The binder covers the C-terminal helix and tail of a VRR-NUC domain-containing protein from Candidatus Kaiserbacteria bacterium, along with a neighbouring strand and loop. This surface mixes acidic side chains, hydrophobic patches and exposed backbone.

Target sequence: MHRAARRDKNEAEIIEALRRHGYSVDQVDSDGTPDLLVGFAGINLLMEVKSKSGKLTKPQVKWHEHWGGQKAIIRSVDEALNVAEGYFNA

Starting antibody Fv: VH: QVHLEESGGGLVKPGGSLRLSCVASGFTLSSYQMSWIRQAPGKGLEWLSYIGTYDGYTSNADSMKGRFTISRDNARSSLYLQVHSLRVEDTAVYYCARGLRGAPGALNALDHWGQGTLVTVSS VL: QSALTQPPSASGTPGQRVTISCSGSSSNIGGLYVHWYQQLPGTAPKLLIYSNNQRPSGVPDRFSGSRSGTSASLAISGLRSEDEADYYCAAYDTIRSLGVFGTGTKVTVL

Modelled complex:
């Protein structure tokens, strides 16, 4: 198994931190979709991982505009953990 | 019973500073995400900042950067908002509020509010 | 655009149904859940609806919420004089990394 696209160091640190705190995390490798599928307590959240200055690409903008499920943009380990805590209420 | 009580408001001149306090009782402060919200007279609600449960994470409104700092002292069960370089447009009632726990999808749902403390910025 | 958009006012007579819209974007309502607050005159806001359509204990079932796309709606059925208040929607905004409130709707009971 391998990723379809290059992942950065920020994403790897976020995945590790989420898993260490008990969240299920899988990487998504479809063009324009968020990077992470995060699961806990019977529900899911898609997380788009960006650097603090990163912008959504045009495919990502299109995906985010039409997607009717739960999603968030995450820029750091601490942001990911706090968004996950508030969303999943772990 | 859950209770939040703000204090530290009052009359201050432009350029001045205040520290707002919020004393929490009936729950363990460190277990909850907490927020500061303000409301200018006759205006709507404005989210200023929140402090998370992990690693002291804070997030602040862009309009408040460099002037407002949220913090908490879990041993004193108190939340603080340090405000600097106050302007007339910062005149508002300031509320502390607790993030809901025990419900999926409740990120930044504020289930308990204090009664507010008035800050008036006037020369 | 720092706020979610709501109509400034809505009105009804006792017993009627009033709905309040809340319009946001893909970074807030379109991504995460919507919450609603009631603010009675001279008081602090109170959580009325959380996670789109859930009522906290003590909130009567005549208050209901819904979300579709980047918009949300609060419905008040069986309108009563005590429902005269300001109503605010709110959602976490993932670009701002902070909650944002709607512009507020004053409900008047005629």
């Amino acid at each position: 198994m391998h990723r379809a696209a290059r992942r950065d160091k920020n994403e790897a640190e976020i995945i590790e931190a989420l898993r260490r705190h008990g969240y299920s995390v899988d990487q998504v490798d479809s063009d324009g979709t968020p990077d992470l599928l995060v699961g806990f307590a019977g529900i899911n959240l898609l997380m788009e991982v960006k650097s603090k200055s990163g912008k959504l690409t045009k495919p990502q903008v299109k995906w985010h505009e039409h997607w009717g499920g739960q999603k968030a943009i995450i820029r750091s380990v601490d942001e990911a953990l706090n968004v996950a805590e508030g969303y999943f209420n772990a | 019973q859950v209770h939040l009580e703000e204090s530290g408001g009052g009359l201050v001149k432009p350029g001045g500073s205040l520290r707002l306090s919020c004393v929490a009782s009936g729950f363990t402060l460190s277990s909850y995400q907490m927020s500061w919200i303000r409301q200018a007279p006759g205006k709507g609600l404005e989210w200023l900042s929140y402090i998370g449960t992990y690693d002291g994470y804070t997030s602040n409104a862009d309009s408040m950067k460099g002037r407002f700092t949220i913090s908490r002292d879990n041993a004193r069960s108190s939340l603080y908002l340090q405000v600097h370089s106050l302007r007339v447009e910062d005149t508002a009632v300031y509320y502390c509020a607790r993030g809901l726990r025990g419900a999926p999808g409740a990120l930044n749902a504020l289930d308990h509010w204090g009664q507010g403390t008035l800050v008036t910025v006037s020369s | 655009q720092s706020a979610l958009t709501q109509p400034p006012s809505a009105s009804g007579t006792p017993g009627q149904r009033v709905t309040i819209s809340c319009s946001g974007s893909s970074s807030n309502i379109g991504g995460l859940y919507v919450h609603w607050y009631q603010q009675l005159p001279g008081t602090a806001p109170k959580l009325l609806i959380y996670s789109n359509n859930q009522r906290p204990s003590g909130v009567p079932d005549r208050f209901s919420g819904s979300r579709s796309g980047t918009s949300a709606s609060l419905a008040i059925s069986g309108l009563r004089s005590e429902d005269e208040a300001d109503y605010y929607c709110a959602a976490y905004d993932t670009i701002r990394s902070l909650g944002v409130f709607g512009t507020g709707t004053k409900v008047t009971v005629l």

Every structure and effect described here is a prediction, with no binding measurements behind it. Numbering is sequential along each chain. Binder residues are marked heavy or light, and all others belong to the target. Each mutant is compared with the parent, the best design up to that point.

## Mutant 1: light 97

The edit is S to M at light position 97, where serine hydrogen-bonds to target R75 and E79. The predicted effect is strongly negative, and no reliable binding pose emerges. Methionine probably fits poorly because it replaces a small hydroxyl with nonpolar bulk beside charged residues.

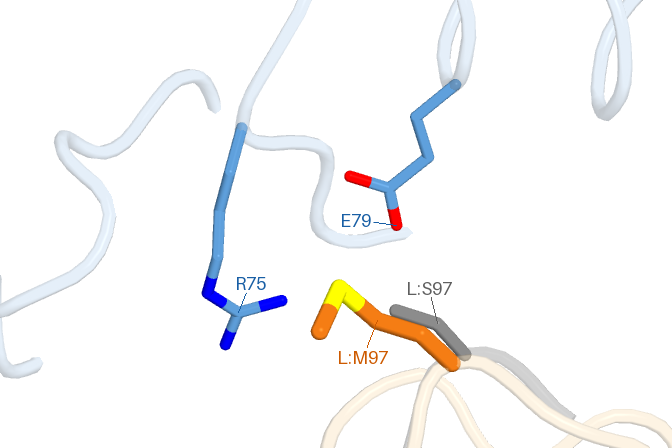
S to M at light position 97, with the old side chain gray, the new one orange, and target R75 and E79 blue. Only one of the repeated predictions is pictured each time, with dashes for its possible hydrogen bonds; the discussion ignores those that don't recur across predictions.

## Mutant 2: heavy 54

Heavy Y54 rests against target H21, L81, N82 and E85, and its backbone hydrogen-bonds to N82. Changing Y to D here has a large negative predicted effect. The binder cannot be placed with confidence, plausibly because aspartate removes packing surface and brings negative charge near E85.

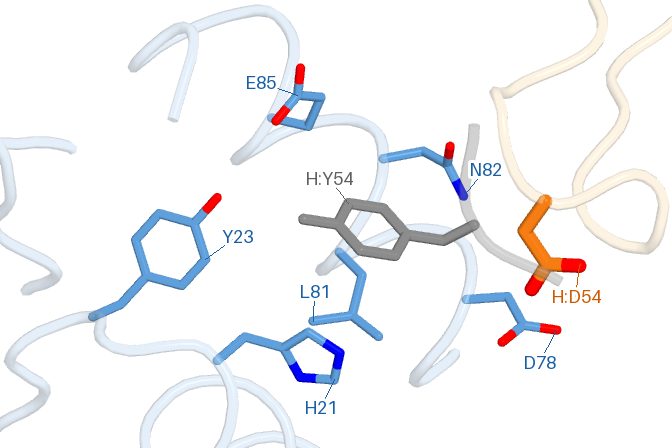
Y to D at heavy position 54, overlaid on the parent's pose near target H21, L81, N82 and E85.

## Mutant 3: heavy 53, light 95

This mutant pairs T to Y at heavy position 53 with I to Q at light position 95. The threonine backbone hydrogen-bonds to target N82, while the isoleucine only grazes I73 and R75. The predicted effect is sharply negative, leaving the pose uncertain. Tyrosine may crowd the helix, though either edit could be responsible.

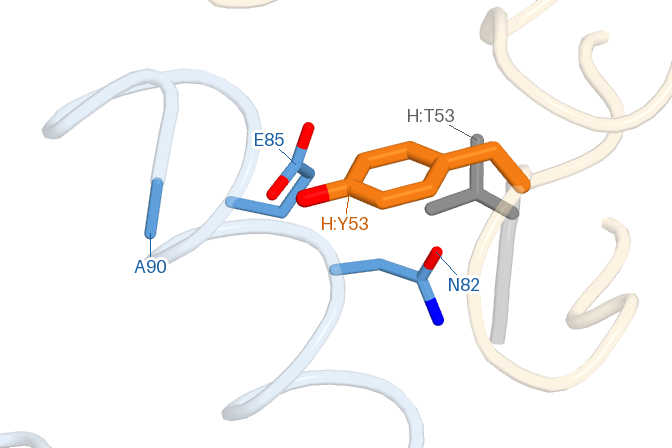
T to Y at heavy position 53, overlaid on the parent's pose near target N82, E85 and A90.

## Mutant 4: heavy 33, light 33

The edits are Q to D at heavy position 33, which hydrogen-bonds to the target N82 backbone, and Y to Q at light position 33, which lies against Q70 and Y87. Together their predicted effect is strongly negative. No dependable pose results; a shorter, acidic side chain near the acidic helix and the loss of aromatic packing are both possible causes.

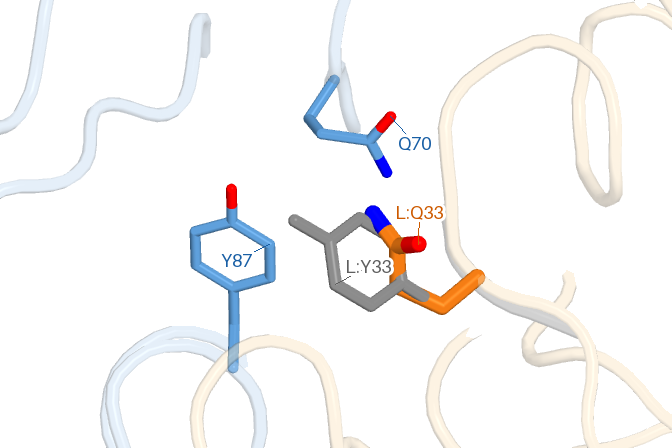
Y to Q at light position 33, overlaid on the parent's pose beside target Q70 and Y87.

## Mutant 5: heavy 101, light 32

Heavy R101 forms a salt bridge with target E85, and light L32 touches Y87. For R to S at heavy position 101 with L to F at light position 32, the predicted effect is large and negative. The binding geometry is unresolved. Serine cannot keep the salt bridge and phenylalanine may be too bulky, but their shares are unknown.

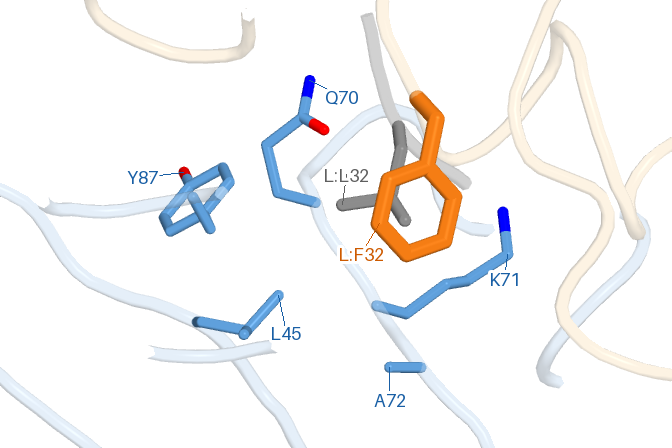
L to F at light position 32, among target L45, Q70, K71, A72 and Y87.

## Mutant 6: heavy 54

The edit is Y to M at heavy position 54, whose ring meets target H21, L81, N82 and E85. The predicted effect is positive, and this mutant becomes the parent. Methionine keeps the packing with H21, L81 and E85 and the backbone bond to N82, while light Y33 loses contact with Y87. Given the aspartate result, this patch seems to suit a hydrophobic side chain, and a flexible one may settle in more easily than a ring.

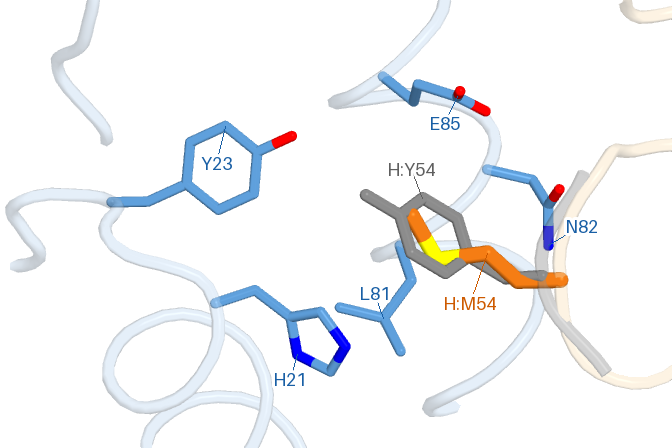
Y to M at heavy position 54, with target H21, L81, N82 and E85.

## Mutant 7: heavy 55, light 33

Heavy D55 sits near the like charge of target D78, and light Y33 contacts Q70. The edits, D to R at heavy position 55 and Y to F at light position 33, have a positive predicted effect, and both carry forward. Arginine lies against D78 and forms a salt bridge with it; phenylalanine retains the Q70 contact. Turning repulsion into attraction is a plausible explanation, although neither edit is tested alone.

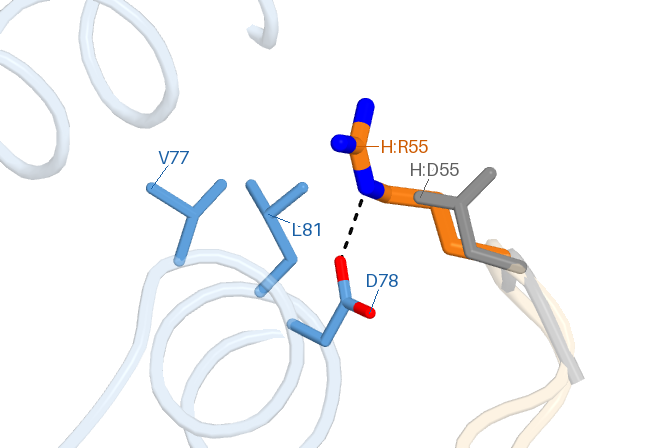
D to R at heavy position 55, beside target V77, D78 and L81.

## Mutant 8: light 94

Light T94 packs against target A72 and I73, hydrogen-bonds to the I73 backbone, and bonds to R75 through its own backbone. With T to S at this position, the predicted effect is neutral, so the parent stays. Serine preserves these contacts, suggesting that the threonine methyl is dispensable. Elsewhere, heavy A103 gains a backbone bond with N89 and light L32 reaches Q70.

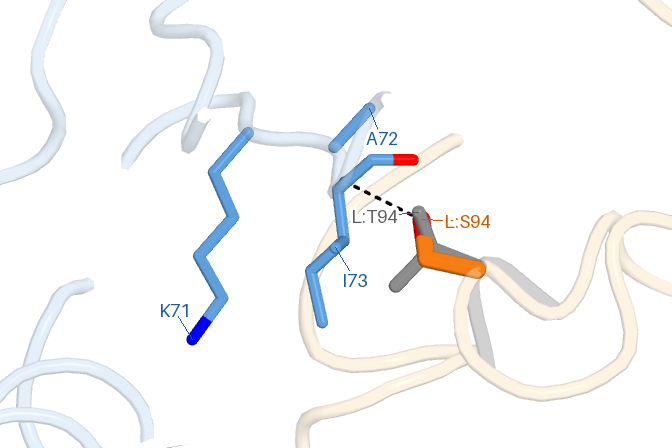
T to S at light position 94, alongside target K71, A72 and I73.

## Mutant 9: heavy 52, light 30

Here G to A at heavy position 52 accompanies G to L at light position 30. The heavy glycine brushes target N82, and the light one skims W67, G69 and K71. The predicted effect is strongly negative. Alanine packs against N82 and leucine against W67 and G68, but heavy G102 and A103 lose backbone bonds to N89, and light L32 leaves Y87. The added bulk may shift the binder.

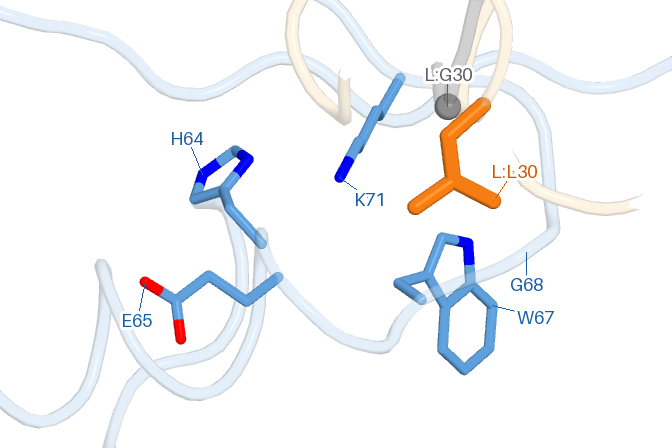
G to L at light position 30, near target W67, G68 and K71.

## Mutant 10: heavy 55, light 30

The edits are R to K at heavy position 55, the salt-bridge partner of target D78, and G to R at light position 30, which scarcely meets the target loop. A large negative effect is predicted. Lysine touches D78 and L81 without the salt bridge. Arginine bonds to the backbone of E65, H66 and W67 and packs along H66 to G68, while light S26 gains a backbone bond to K71. These additions apparently cannot offset losing the bridge, the glycine, or both.

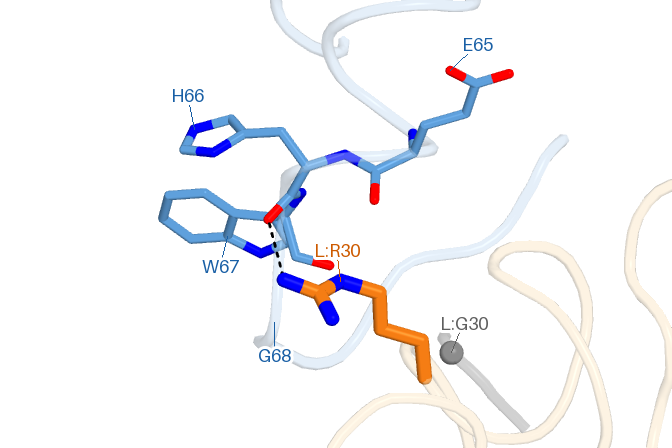
G to R at light position 30, with target E65, H66, W67 and G68.

## Mutant 11: heavy 33, light 33

In this parent, heavy Q33 hydrogen-bonds to target E85 and the N82 backbone, and light F33 touches Q70. The mutant combines Q to G at heavy position 33 with F to Y at light position 33. Its predicted effect is strongly negative. Glycine makes no consistent contact, whereas tyrosine still meets Q70. The missing glutamine bonds are a likely cause, but a cost from tyrosine cannot be excluded.

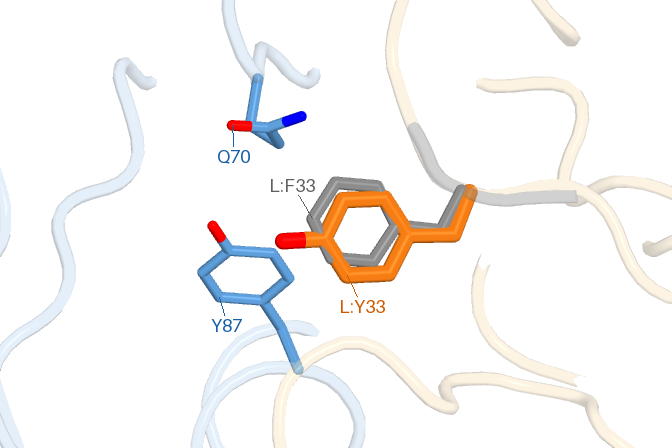
F to Y at light position 33, beside target Q70 and Y87.

## Mutant 12: heavy 102

The edit is G to Y at heavy position 102, whose backbone hydrogen-bonds to target N89. The predicted effect is negligible, and the parent is kept. Tyrosine reaches A90, and both it and heavy A103 gain bonds with the N89 backbone. The contacts do not explain the lack of benefit.

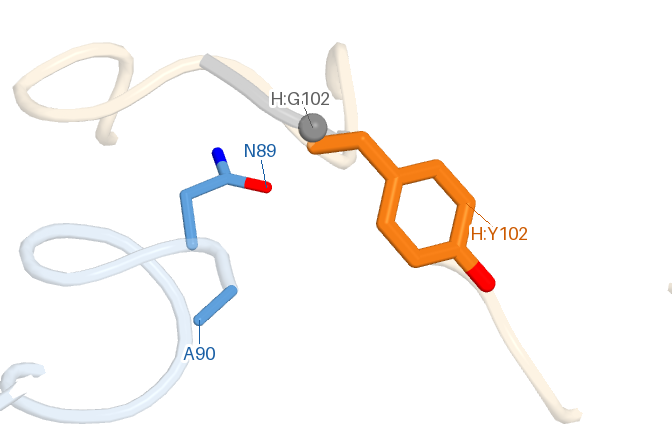
G to Y at heavy position 102, next to target N89 and A90.

## Mutant 13: light 30

Light G30 has only glancing contact with target W67, G69 and K71. On its own, G to V at this position has a negative predicted effect. Valine packs against G68, yet like leucine and arginine it appears in a poorer design. The binder loop may need glycine's small size or backbone freedom.

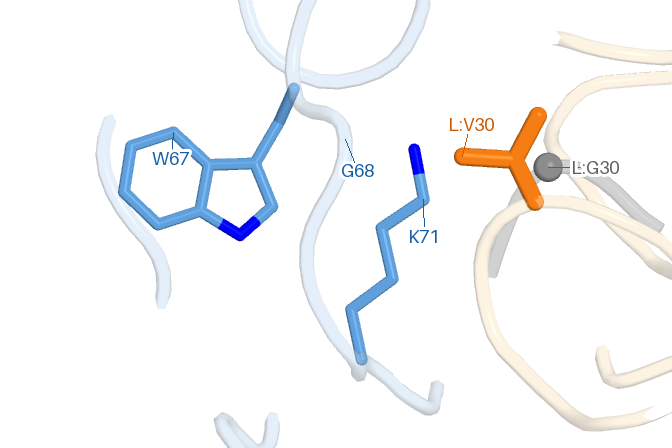
G to V at light position 30, near target W67, G68 and K71.

## Mutant 14: heavy 57, light 94

Heavy Y57 covers target D78, E79 and N82, while light T94 engages A72, I73 and R75. The edits are Y to I at heavy position 57 and T to L at light position 94, and their predicted effect is negative. Isoleucine no longer reaches E79; leucine adds K71 packing but lacks the hydroxyl that bonds to I73. Heavy T53 and M54 also lose their backbone bonds to N82. Such losses may outweigh new contacts from heavy Q33 and T53 to E85 and heavy Y50 to N82.

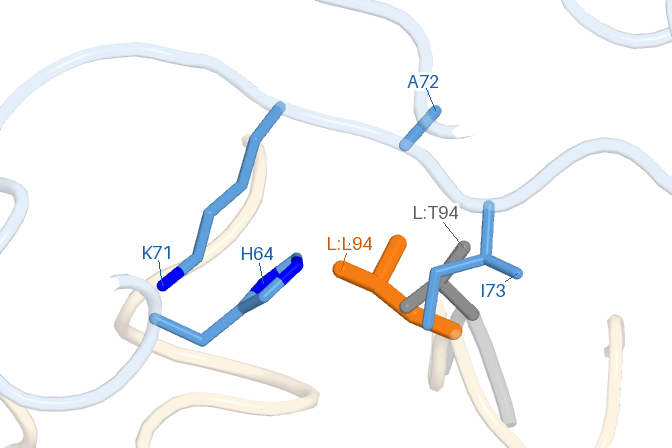
T to L at light position 94, with target H64, K71, A72 and I73.

## Mutant 15: heavy 100, light 31

This mutant carries L to I at heavy position 100 and G to S at light position 31. The old residues use their backbones to bond with target N89 and K71, respectively. The predicted effect is positive, and both edits enter the parent. Those bonds persist, and serine adds packing against K71. Heavy T53 now touches and hydrogen-bonds to E85, and heavy A103 bonds with the N89 backbone, although light Y92 leaves V83. The pair may seat the loops better, with neither edit isolated.

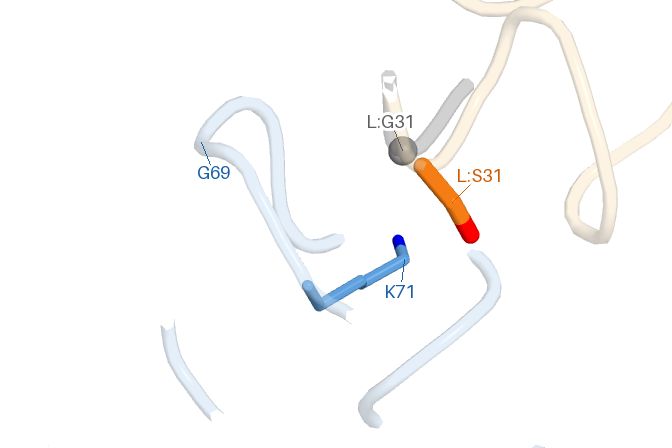
G to S at light position 31, beside target G69 and K71.

## Mutant 16: light 31 and 95

Light S31 packs and bonds with target K71, and the light I95 backbone now bonds to R75. For S to T at position 31 with I to V at position 95, the predicted effect is negative. Threonine keeps the K71 contacts, but valine loses the R75 bond. Heavy T53 also lets go of E85, and heavy M54 trades N82 packing for H21. The lost hydrogen bonds may account for the decline.

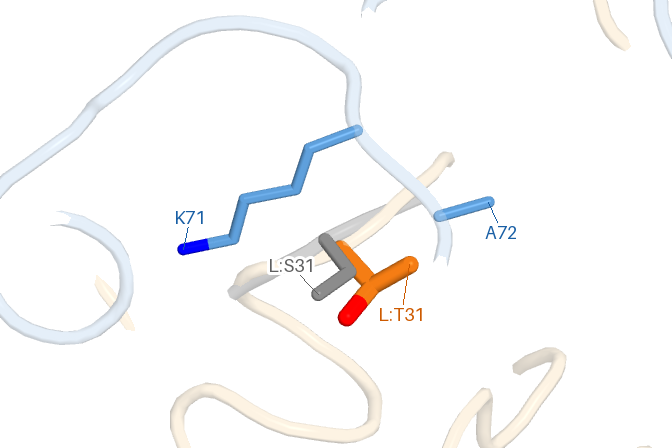
S to T at light position 31, next to target K71 and A72.

## Mutant 17: light 32 and 33

The edits are L to R at light position 32, which rests on target Q70 and Y87, and F to Y at light position 33, which touches Q70. The predicted effect is strongly negative, with no trustworthy pose. Burying a charge near Y87 could be costly, though the tyrosine may contribute too.

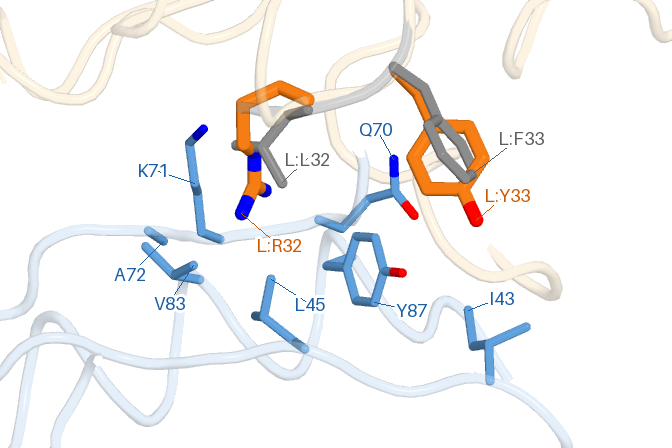
L to R at light position 32 and F to Y at light position 33, overlaid on the parent's pose near target L45, Q70 and Y87.

## The resulting design

Mutant 15 is the best overall, with a large positive predicted effect relative to the start. Its heavy chain carries Y to M at position 54, D to R at position 55 and L to I at position 100. Its light chain carries G to S at position 31 and Y to F at position 33.

Final sequence: VH: QVHLEESGGGLVKPGGSLRLSCVASGFTLSSYQMSWIRQAPGKGLEWLSYIGTMRGYTSNADSMKGRFTISRDNARSSLYLQVHSLRVEDTAVYYCARGIRGAPGALNALDHWGQGTLVTVSS VL: QSALTQPPSASGTPGQRVTISCSGSSSNIGSLFVHWYQQLPGTAPKLLIYSNNQRPSGVPDRFSGSRSGTSASLAISGLRSEDEADYYCAAYDTIRSLGVFGTGTKVTVL

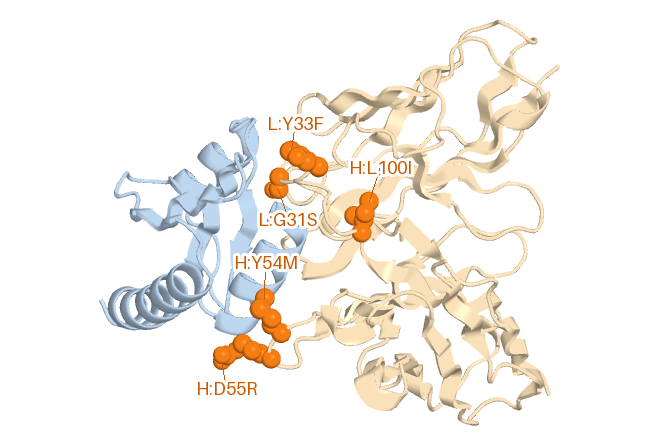
The final complex, with the target pale blue, the binder pale orange, and side chains that differ from the start as orange spheres.

## What the target wants

Along the target helix, the predictions favor flexible, hydrophobic methionine at heavy 54 against L81, arginine at heavy 55 opposite D78, tyrosine at heavy 57, and glutamine at heavy 33 bonding to N82 and E85. The heavy loop spanning positions 100 to 107 holds G86, Y87 and N89 mainly through backbone bonds.

Along the strand and its flanking loops, they favor glycine at light 30, serine at light 31, nonpolar residues at light 32 and 33, and small hydroxyl side chains at light 94 and 97. Several of these preferences rest on paired edits and remain tentative.

The predictions argue against acidic residues facing the acidic helix, bulk at light 30, and nonpolar replacements for hydrogen-bonding side chains. Extra contacts alone are a poor guide to predicted binding on this surface.